# Mutations in a minibinder against a PadR family regulator

The target is a PadR family transcriptional regulator from Lachnospiraceae.

Target sequence: MYDRTQLNRGILEGCILKLLSEESIYGYKLIERLKEQGFEDIKAGTVYPILKRLVKQGFIITEEYPSTIGPTKKYYSLTNEGVIYLNEFLKNWESVFVIVNNILFHSRIV

Starting binder sequence: SVQDYLDALEMALEEMKDFANEYRAARASGNEPQADEALREYLDMARNMIPEILRGLAQAIEEVLSQ

The two are predicted to dock like this:
Amino acid sequence: MYDRTQLNRGILEGCILKLLSEESIYGYKLIERLKEQGFEDIKAGTVYPILKRLVKQGFIITEEYPSTIGPTKKYYSLTNEGVIYLNEFLKNWESVFVIVNNILFHSRIV
Amino acid sequence: SVQDYLDALEMALEEMKDFANEYRAARASGNEPQADEALREYLDMARNMIPEILRGLAQAIEEVLSQ
């Protein structure tokens, strides 16, 4: 069986940034969102290191969300730099997607 | 890698610590629905995510030590 983790390695960071652009969430919930989208085999050992790297690069931050009854909870949110980086990814993905699909499916196998 | 799983474990445990703190605060204020929700989140991580991380960590360590 082909290991989709190898196929996903080049795009997972962009998918994470996109999800965070739509909702500020903690890492465990982010993993659930990725599985809902079709990354059924995604592991915490893959996602958390990506989050750590994105924080270090300044593309995401942890934010404190006030609770009405208790201590604040921490969520991941996109920074302004993260939004810029995501938009660059989206432009590059569009180009790469067309190029790759043209190579892979040009002759169409019956 | 071993480091990836060590990072995942640390970060997941910090999230669980937040749920434990939320539970304690909700109990102190008598907010039982909030306390129950914090326990559900904590239980889901404890039952599903932490064992996955620990299995991955053990496997990664064994690969390193088998060299």
């Amino acid at each position: 069986m082909y290991d989709r983790t190898q196929l996903n390695r080049g795009i997972l960071e962009g998918c994470i940034l996109k999800l965070l652009s739509e909702e500020s969430i903690y890492g465990y919930k982010l993993i659930e969102r990725l599985k809902e989208q079709g990354f059924e085999d995604i592991k915490a050992g893959t996602v958390y290191p990506i989050l750590k790297r994105l924080v270090k690069q300044g593309f995401i931050i942890t934010e404190e969300y006030p609770s009405t009854i208790g201590p604040t909870k921490k969520y991941y949110s996109l920074t302004n730099e993260g939004v810029i980086y995501l938009n660059e990814f989206l432009k590059n993905w569009e180009s790469v997607f067309v190029i790759v699909n043209n190579i892979l499916f040009h002759s169409r196998i019956v | 890698s071993v480091q990836d799983y060590l990072d995942a474990l640390e970060m997941a445990l910090e999230e669980m610590k937040d749920f434990a703190n939320e539970y304690r605060a909700a109990r102190a204020s008598g907010n039982e629905p909030q306390a129950d929700e914090a326990l559900r989140e904590y239980l889901d991580m404890a039952r599903n995510m932490i064992p996955e991380i620990l299995r991955g960590l053990a496997q990664a360590i064994e690969e390193v030590l088998s060299q």

All structures and effects on binding reported here are computed, not measured.

Design 1. Mutating binder phenylalanine 19 to tryptophan and alanine 25 to isoleucine leaves predicted affinity on par with the starting binder, the initial reference. Both sites lie in helix 1. Trp19 keeps target Tyr26 and reaches Lys73, while Ile25 rests on target Ile69, which alanine only grazed. The extra contact brings no evident gain.

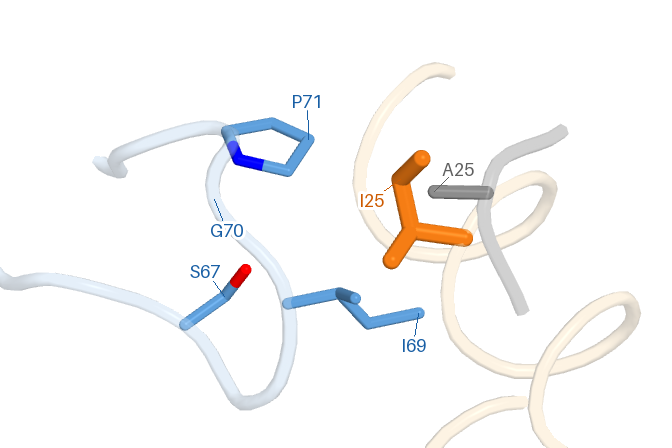
Alanine 25 to isoleucine near target Ile69, Gly70 and Pro71, with the old side chain gray, the new one orange and target residues blue. These views use one predicted model apiece and draw its polar contacts as dashes; the description keeps to bonds found in a majority of the models.

Design 2. Here tyrosine 5 to asparagine and arginine 47 to glutamate raise predicted binding. In helix 1, Asn5 largely gives up the tyrosine's contact with target Gly45; position 47, in helix 2, has no stable partner before or after. Binder Phe19 and Glu41 gain packing against target Tyr28, but the contacts at the mutated sites do not explain the improvement. This design becomes the reference.

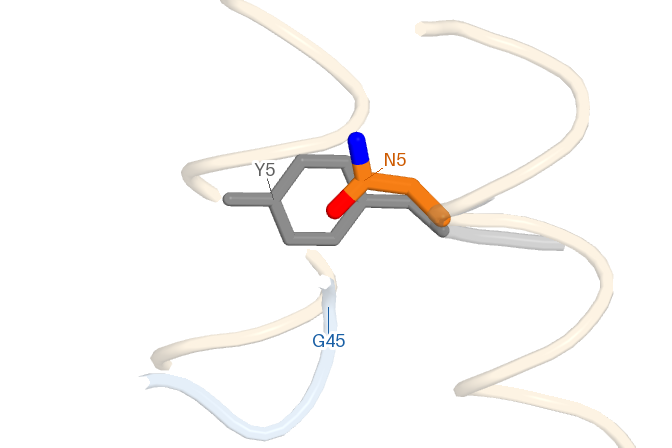
Tyrosine 5 to asparagine beside target Gly45.

Design 3. Following methionine 49 to alanine and glutamate 52 to arginine in helix 2, computed affinity decreases sharply. Met49 spans target Tyr28, Ala44 and Tyr48, whereas alanine reaches only Tyr28. Arg52 hydrogen-bonds to that tyrosine but loses target Lys43 and the Ala44 backbone, and sits near the like charge of Lys35. Lost packing and repulsion may both contribute.

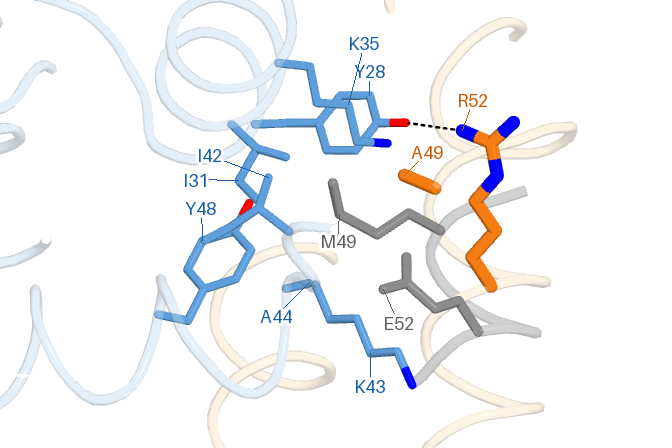
Methionine 49 to alanine and glutamate 52 to arginine, with target Tyr28, Lys35, Lys43, Ala44 and Tyr48.

Design 4. Grafting aspartate 44 to tryptophan and methionine 49 to tryptophan onto the reference greatly loosens its modelled grip. Trp49 adds contact with target Ile31 and a hydrogen bond to Tyr48. However, position 44 loses its hydrogen bond to target Tyr28, and binder Glu52 leaves target Lys43 and Ala44. The bulky rings may keep helix 2 from seating closely.

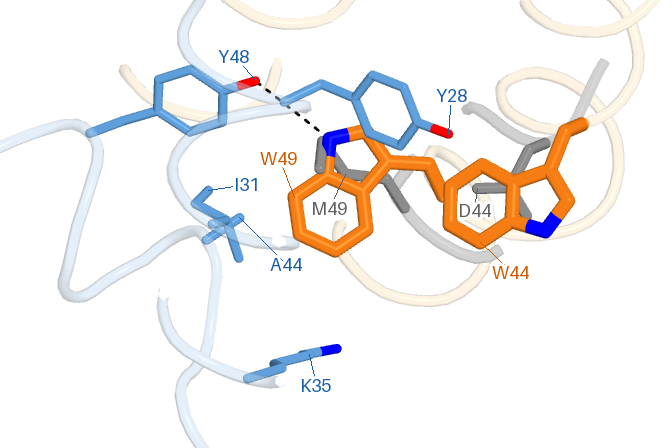
Aspartate 44 and methionine 49 each to tryptophan, with target Tyr28, Ile31, Ala44 and Tyr48.

Design 5. Under glutamate 15 to serine and aspartate 18 to arginine in helix 1, predicted affinity goes down steeply, and the binder cannot be placed reliably. In the reference, Asp18 only brushes target Lys74, but Glu15 hydrogen-bonds to target Tyr48 and the backbone of Gly27 and Tyr28. Serine is probably too short to supply this network.

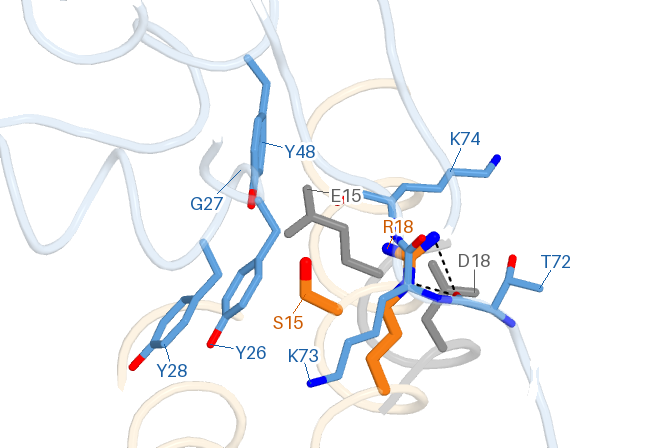
Glutamate 15 to serine and aspartate 18 to arginine, with target Gly27, Tyr28, Tyr48 and Lys74.

Design 6. With glutamine 34 to glutamate and aspartate 44 to asparagine, both in helix 2, computed affinity declines relative to the reference. Position 34 loses target Ile69, a nonpolar partner that may suit a charged group poorly. Asn44 still hydrogen-bonds to target Tyr28 but no longer packs against it. Either loss could account for the decline.

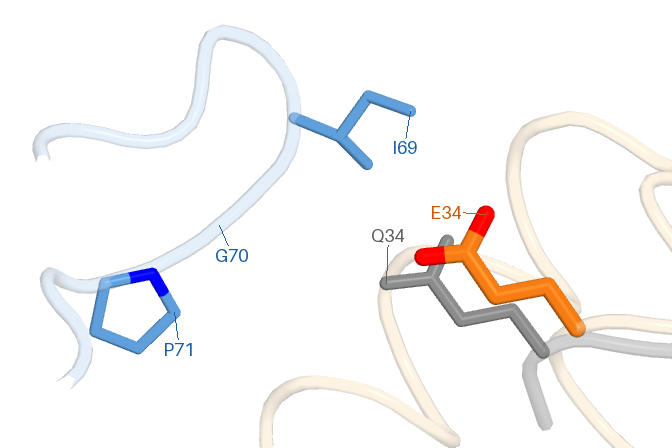
Glutamine 34 to glutamate near target Ile69, Gly70 and Pro71.

Design 7. Here glutamate 15 to lysine and glutamate 41 to alanine lower predicted binding severely, leaving the binder's position uncertain. Lysine plausibly clashes with the target backbone amides that suit the Glu15 carboxylate. In helix 2, alanine also removes the side chain that hydrogen-bonds to target Tyr26 and lies against Tyr28.

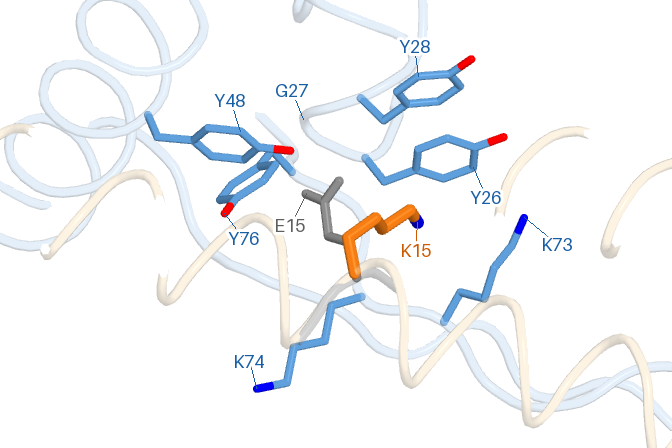
Glutamate 15 to lysine, overlaid on the reference pose, with target Tyr26, Gly27, Tyr28 and Tyr48.

Design 8. Following aspartate 18 to glutamate and glutamate 52 to leucine, expected affinity decreases greatly. The longer Glu18 gains a hydrogen bond to the backbone of target Lys74. Leu52, however, loses target Lys43 and cannot hydrogen-bond to Ala44, which binder Met49 also leaves. With designs 3 and 4, this suggests that the Glu52 backbone bond matters.

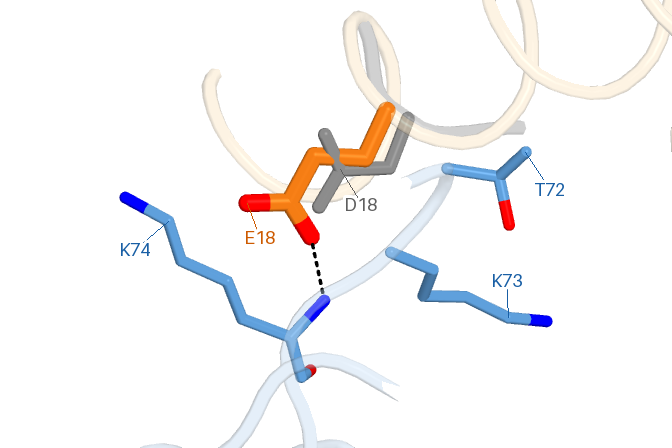
Aspartate 18 to glutamate beside target Thr72, Lys73 and Lys74.

Design 9. Adding alanine 8 to histidine and glutamate 41 to lysine to the reference markedly weakens its predicted hold. Lys41 retains the contacts with target Tyr26 and Tyr28. His8 keeps target Tyr48 and adds Pro49, but binder Asp4, Ala12 and Glu15 each lose a packing partner. The larger side chain may wedge helix 1 away from the surface.

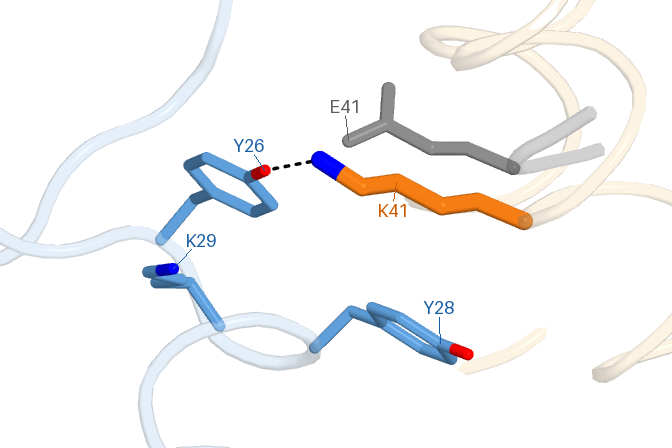
Glutamate 41 to lysine beside target Tyr26, Tyr28 and Lys29.

Design 10. Under phenylalanine 19 to leucine and glutamate 41 to valine, predicted affinity goes up. Leu19 keeps target Tyr26 and releases Tyr28, while Val41 gives up a hydrogen bond and packs against both rings. Binder Glu37 and Arg40 gain salt bridges to target Lys29 and Glu32, respectively. Compact aliphatic groups may fit the tyrosines better, though neither mutation is tested alone. This design becomes the reference.

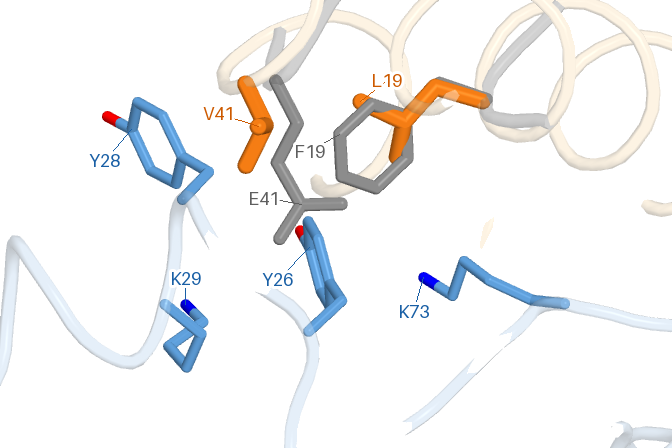
Phenylalanine 19 to leucine and glutamate 41 to valine, with target Tyr26, Tyr28 and Lys29.

Design 11. With glutamate 14 to methionine and glutamate 15 to arginine in helix 1, computed affinity falls far below the reference, and no dependable bound arrangement emerges. The mutations remove both the salt-bridge partner of target Lys74 and the carboxylate that binds the target backbone. Arginine, a hydrogen-bond donor, is unlikely to replace that acceptor.

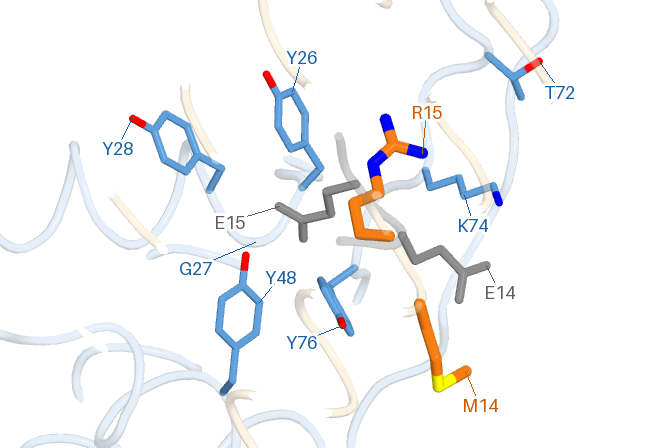
Glutamate 14 to methionine and glutamate 15 to arginine, with target Gly27, Tyr28, Tyr48 and Lys74.

Design 12. Here serine 29 to isoleucine and aspartate 44 to valine keep predicted binding steady. At the end of helix 1, Ile29 firms up a marginal contact with target Ile69. Val44 stays against target Tyr28 without the aspartate's hydrogen bond, so that bond appears either dispensable or offset by the new packing.

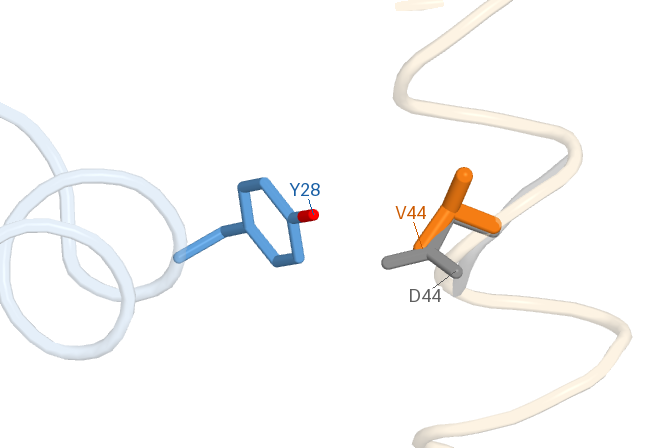
Aspartate 44 to valine beside target Tyr28.

Design 13. Following glutamate 14 to isoleucine and glutamate 15 to threonine, modelled affinity decreases sharply. Ile14 loses the salt bridge to target Lys74. Thr15 touches only target Tyr26 and makes none of the glutamate's hydrogen bonds. A polar group apparently does not suffice here without the length to reach target Gly27 and Tyr48.

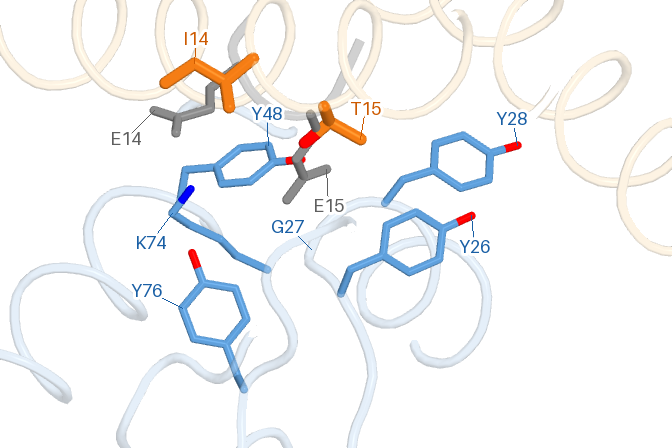
Glutamate 14 to isoleucine and glutamate 15 to threonine, with target Tyr26, Gly27, Tyr48 and Lys74.

Design 14. Grafting methionine 11 to phenylalanine and methionine 45 to serine onto the reference loosens its predicted grip. In helix 1, Phe11 keeps target Tyr48 and Lys52, but neighbouring binder Ala12 loses that tyrosine. In helix 2, Ser45 scarcely reaches target Tyr28, against which methionine packed. Thinner coverage of both rings is a plausible cause.

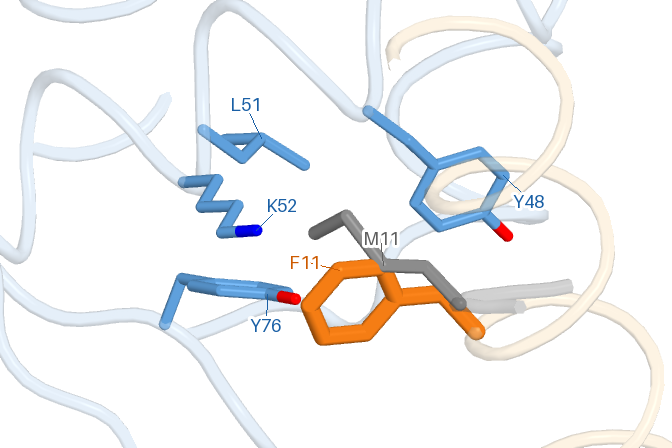
Methionine 11 to phenylalanine among target Tyr48, Leu51, Lys52 and Tyr76.

Design 15. Under glutamate 14 to tryptophan and alanine 25 to methionine, computed affinity holds steady. Trp14 forfeits the salt bridge to target Lys74, while Met25 extends the alanine's contact with target Pro71 to Ile69 and Gly70. The bridge may contribute little, or the added loop contact may compensate for it.

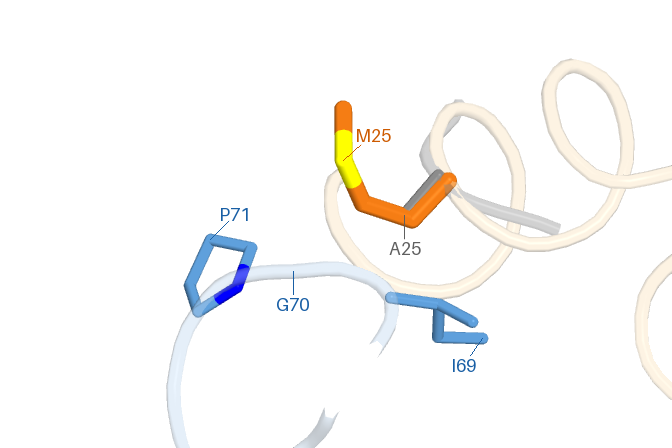
Alanine 25 to methionine near target Ile69, Gly70 and Pro71.

Design 16. With glutamate 14 to aspartate and glutamate 15 to methionine, predicted affinity declines relative to the reference. Asp14 preserves the bridge to target Lys74. Met15 keeps the packing against target Tyr26, Gly27 and Tyr48 but not the hydrogen bonds, and binder Glu37 loses target Lys29. The retained packing may explain why the decline is milder than with other replacements of Glu15.

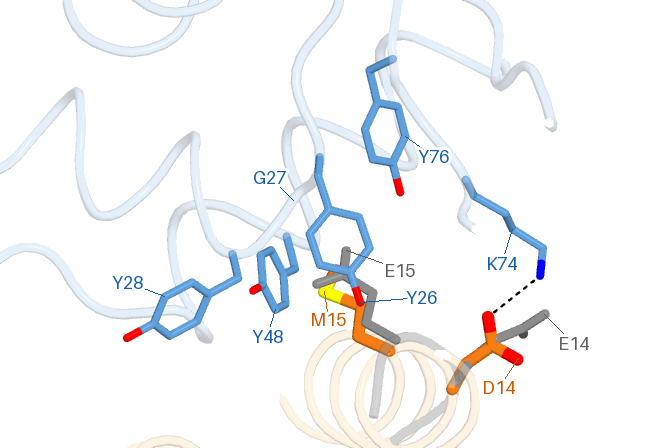
Glutamate 14 to aspartate and glutamate 15 to methionine, with target Tyr26, Gly27, Tyr48 and Lys74.

Design 17. Here alanine 8 to lysine and glutamate 37 to glutamine lower expected binding greatly, and the complex cannot be modelled with confidence. Lysine may not fit where Ala8 meets target Tyr48, consistent with design 9. In helix 2, neutral Gln37 also cannot form the salt bridge to target Lys29.

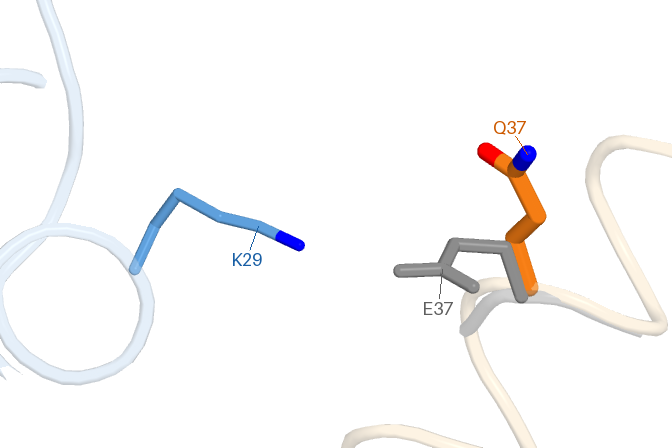
Glutamate 37 to glutamine, overlaid on the reference pose, with target Lys29.

Design 18. Following aspartate 4 to methionine and glutamate 22 to tryptophan in helix 1, predicted affinity is maintained. Position 4 meets target Pro49 either way. Trp22 exchanges a salt bridge to target Lys73 for packing against Tyr26, Pro71 and Lys73 and a hydrogen bond to the Thr72 backbone, apparently an even trade.

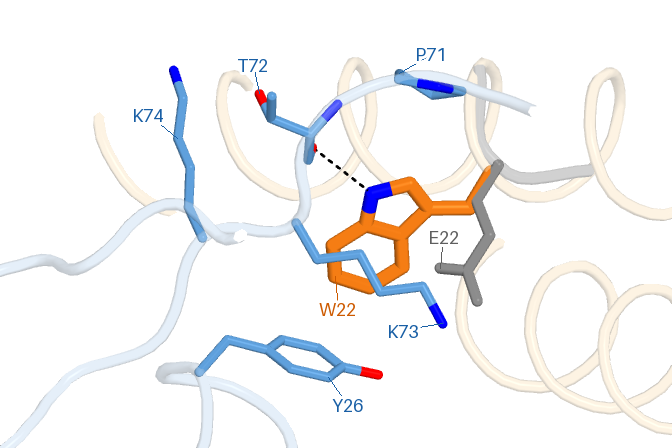
Glutamate 22 to tryptophan among target Tyr26, Pro71, Thr72 and Lys73.

Design 19. Adding asparagine 21 to aspartate and asparagine 31 to aspartate to the reference leaves its modelled grip about unchanged. In helix 1, position 21 still rests on target Pro71, while loop position 31 makes no lasting contact in either form. Neither new charge finds a charged partner, which may explain the indifference.

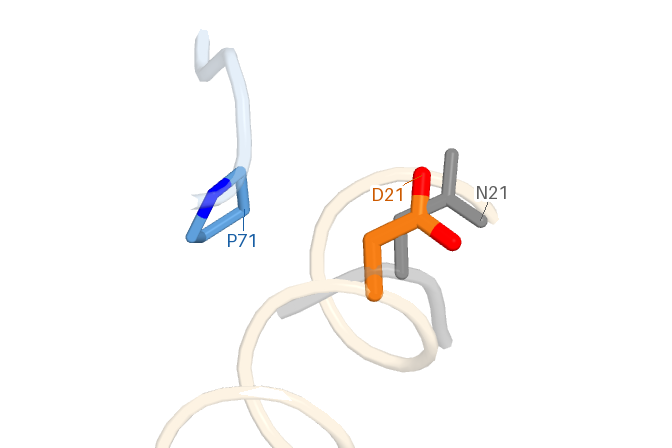
Asparagine 21 to aspartate beside target Pro71.

The best binder overall is design 10, which carries tyrosine 5 to asparagine, phenylalanine 19 to leucine, glutamate 41 to valine and arginine 47 to glutamate. It is predicted to bind far better than the starting binder, and its interface is modelled with confidence.

Final binder sequence: SVQDNLDALEMALEEMKDLANEYRAARASGNEPQADEALRVYLDMAENMIPEILRGLAQAIEEVLSQ

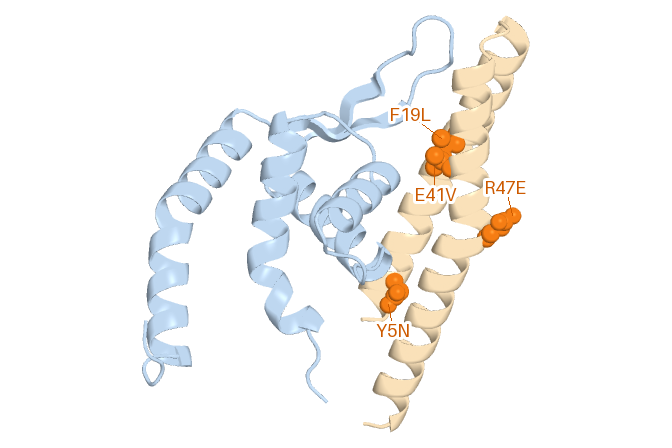
The final complex, with the target pale blue, the binder pale orange and side chains that differ from the start as orange spheres.

The predictions favor a binder that covers target Tyr26, Tyr28 and Tyr48 with moderately sized nonpolar side chains and anchors to the target backbone through glutamates. Because mutations come in pairs, individual roles are inferred. The clearest preference is for binder Glu15, which has both the reach and the acceptors for target Gly27, Tyr28 and Tyr48, followed by binder Glu52 at the backbone of target Ala44. Around the tyrosines, the favored binder residues are Leu19, Val41, methionines at 11, 45 and 49, and a small alanine at 8. Salt bridges from binder Glu37 and Arg40 may add support.

The predictions disfavor short or positive side chains at binder position 15, loss of the carboxylate at 52, and bulk at 8. Designs that shrink Met45 or Met49, or place tryptophans at both 44 and 49, also fare worse. Binder positions 21, 22, 25 and 29 tolerate the changes tried, but added packing against the target loop around Ile69 and Pro71 brings no clear predicted gain.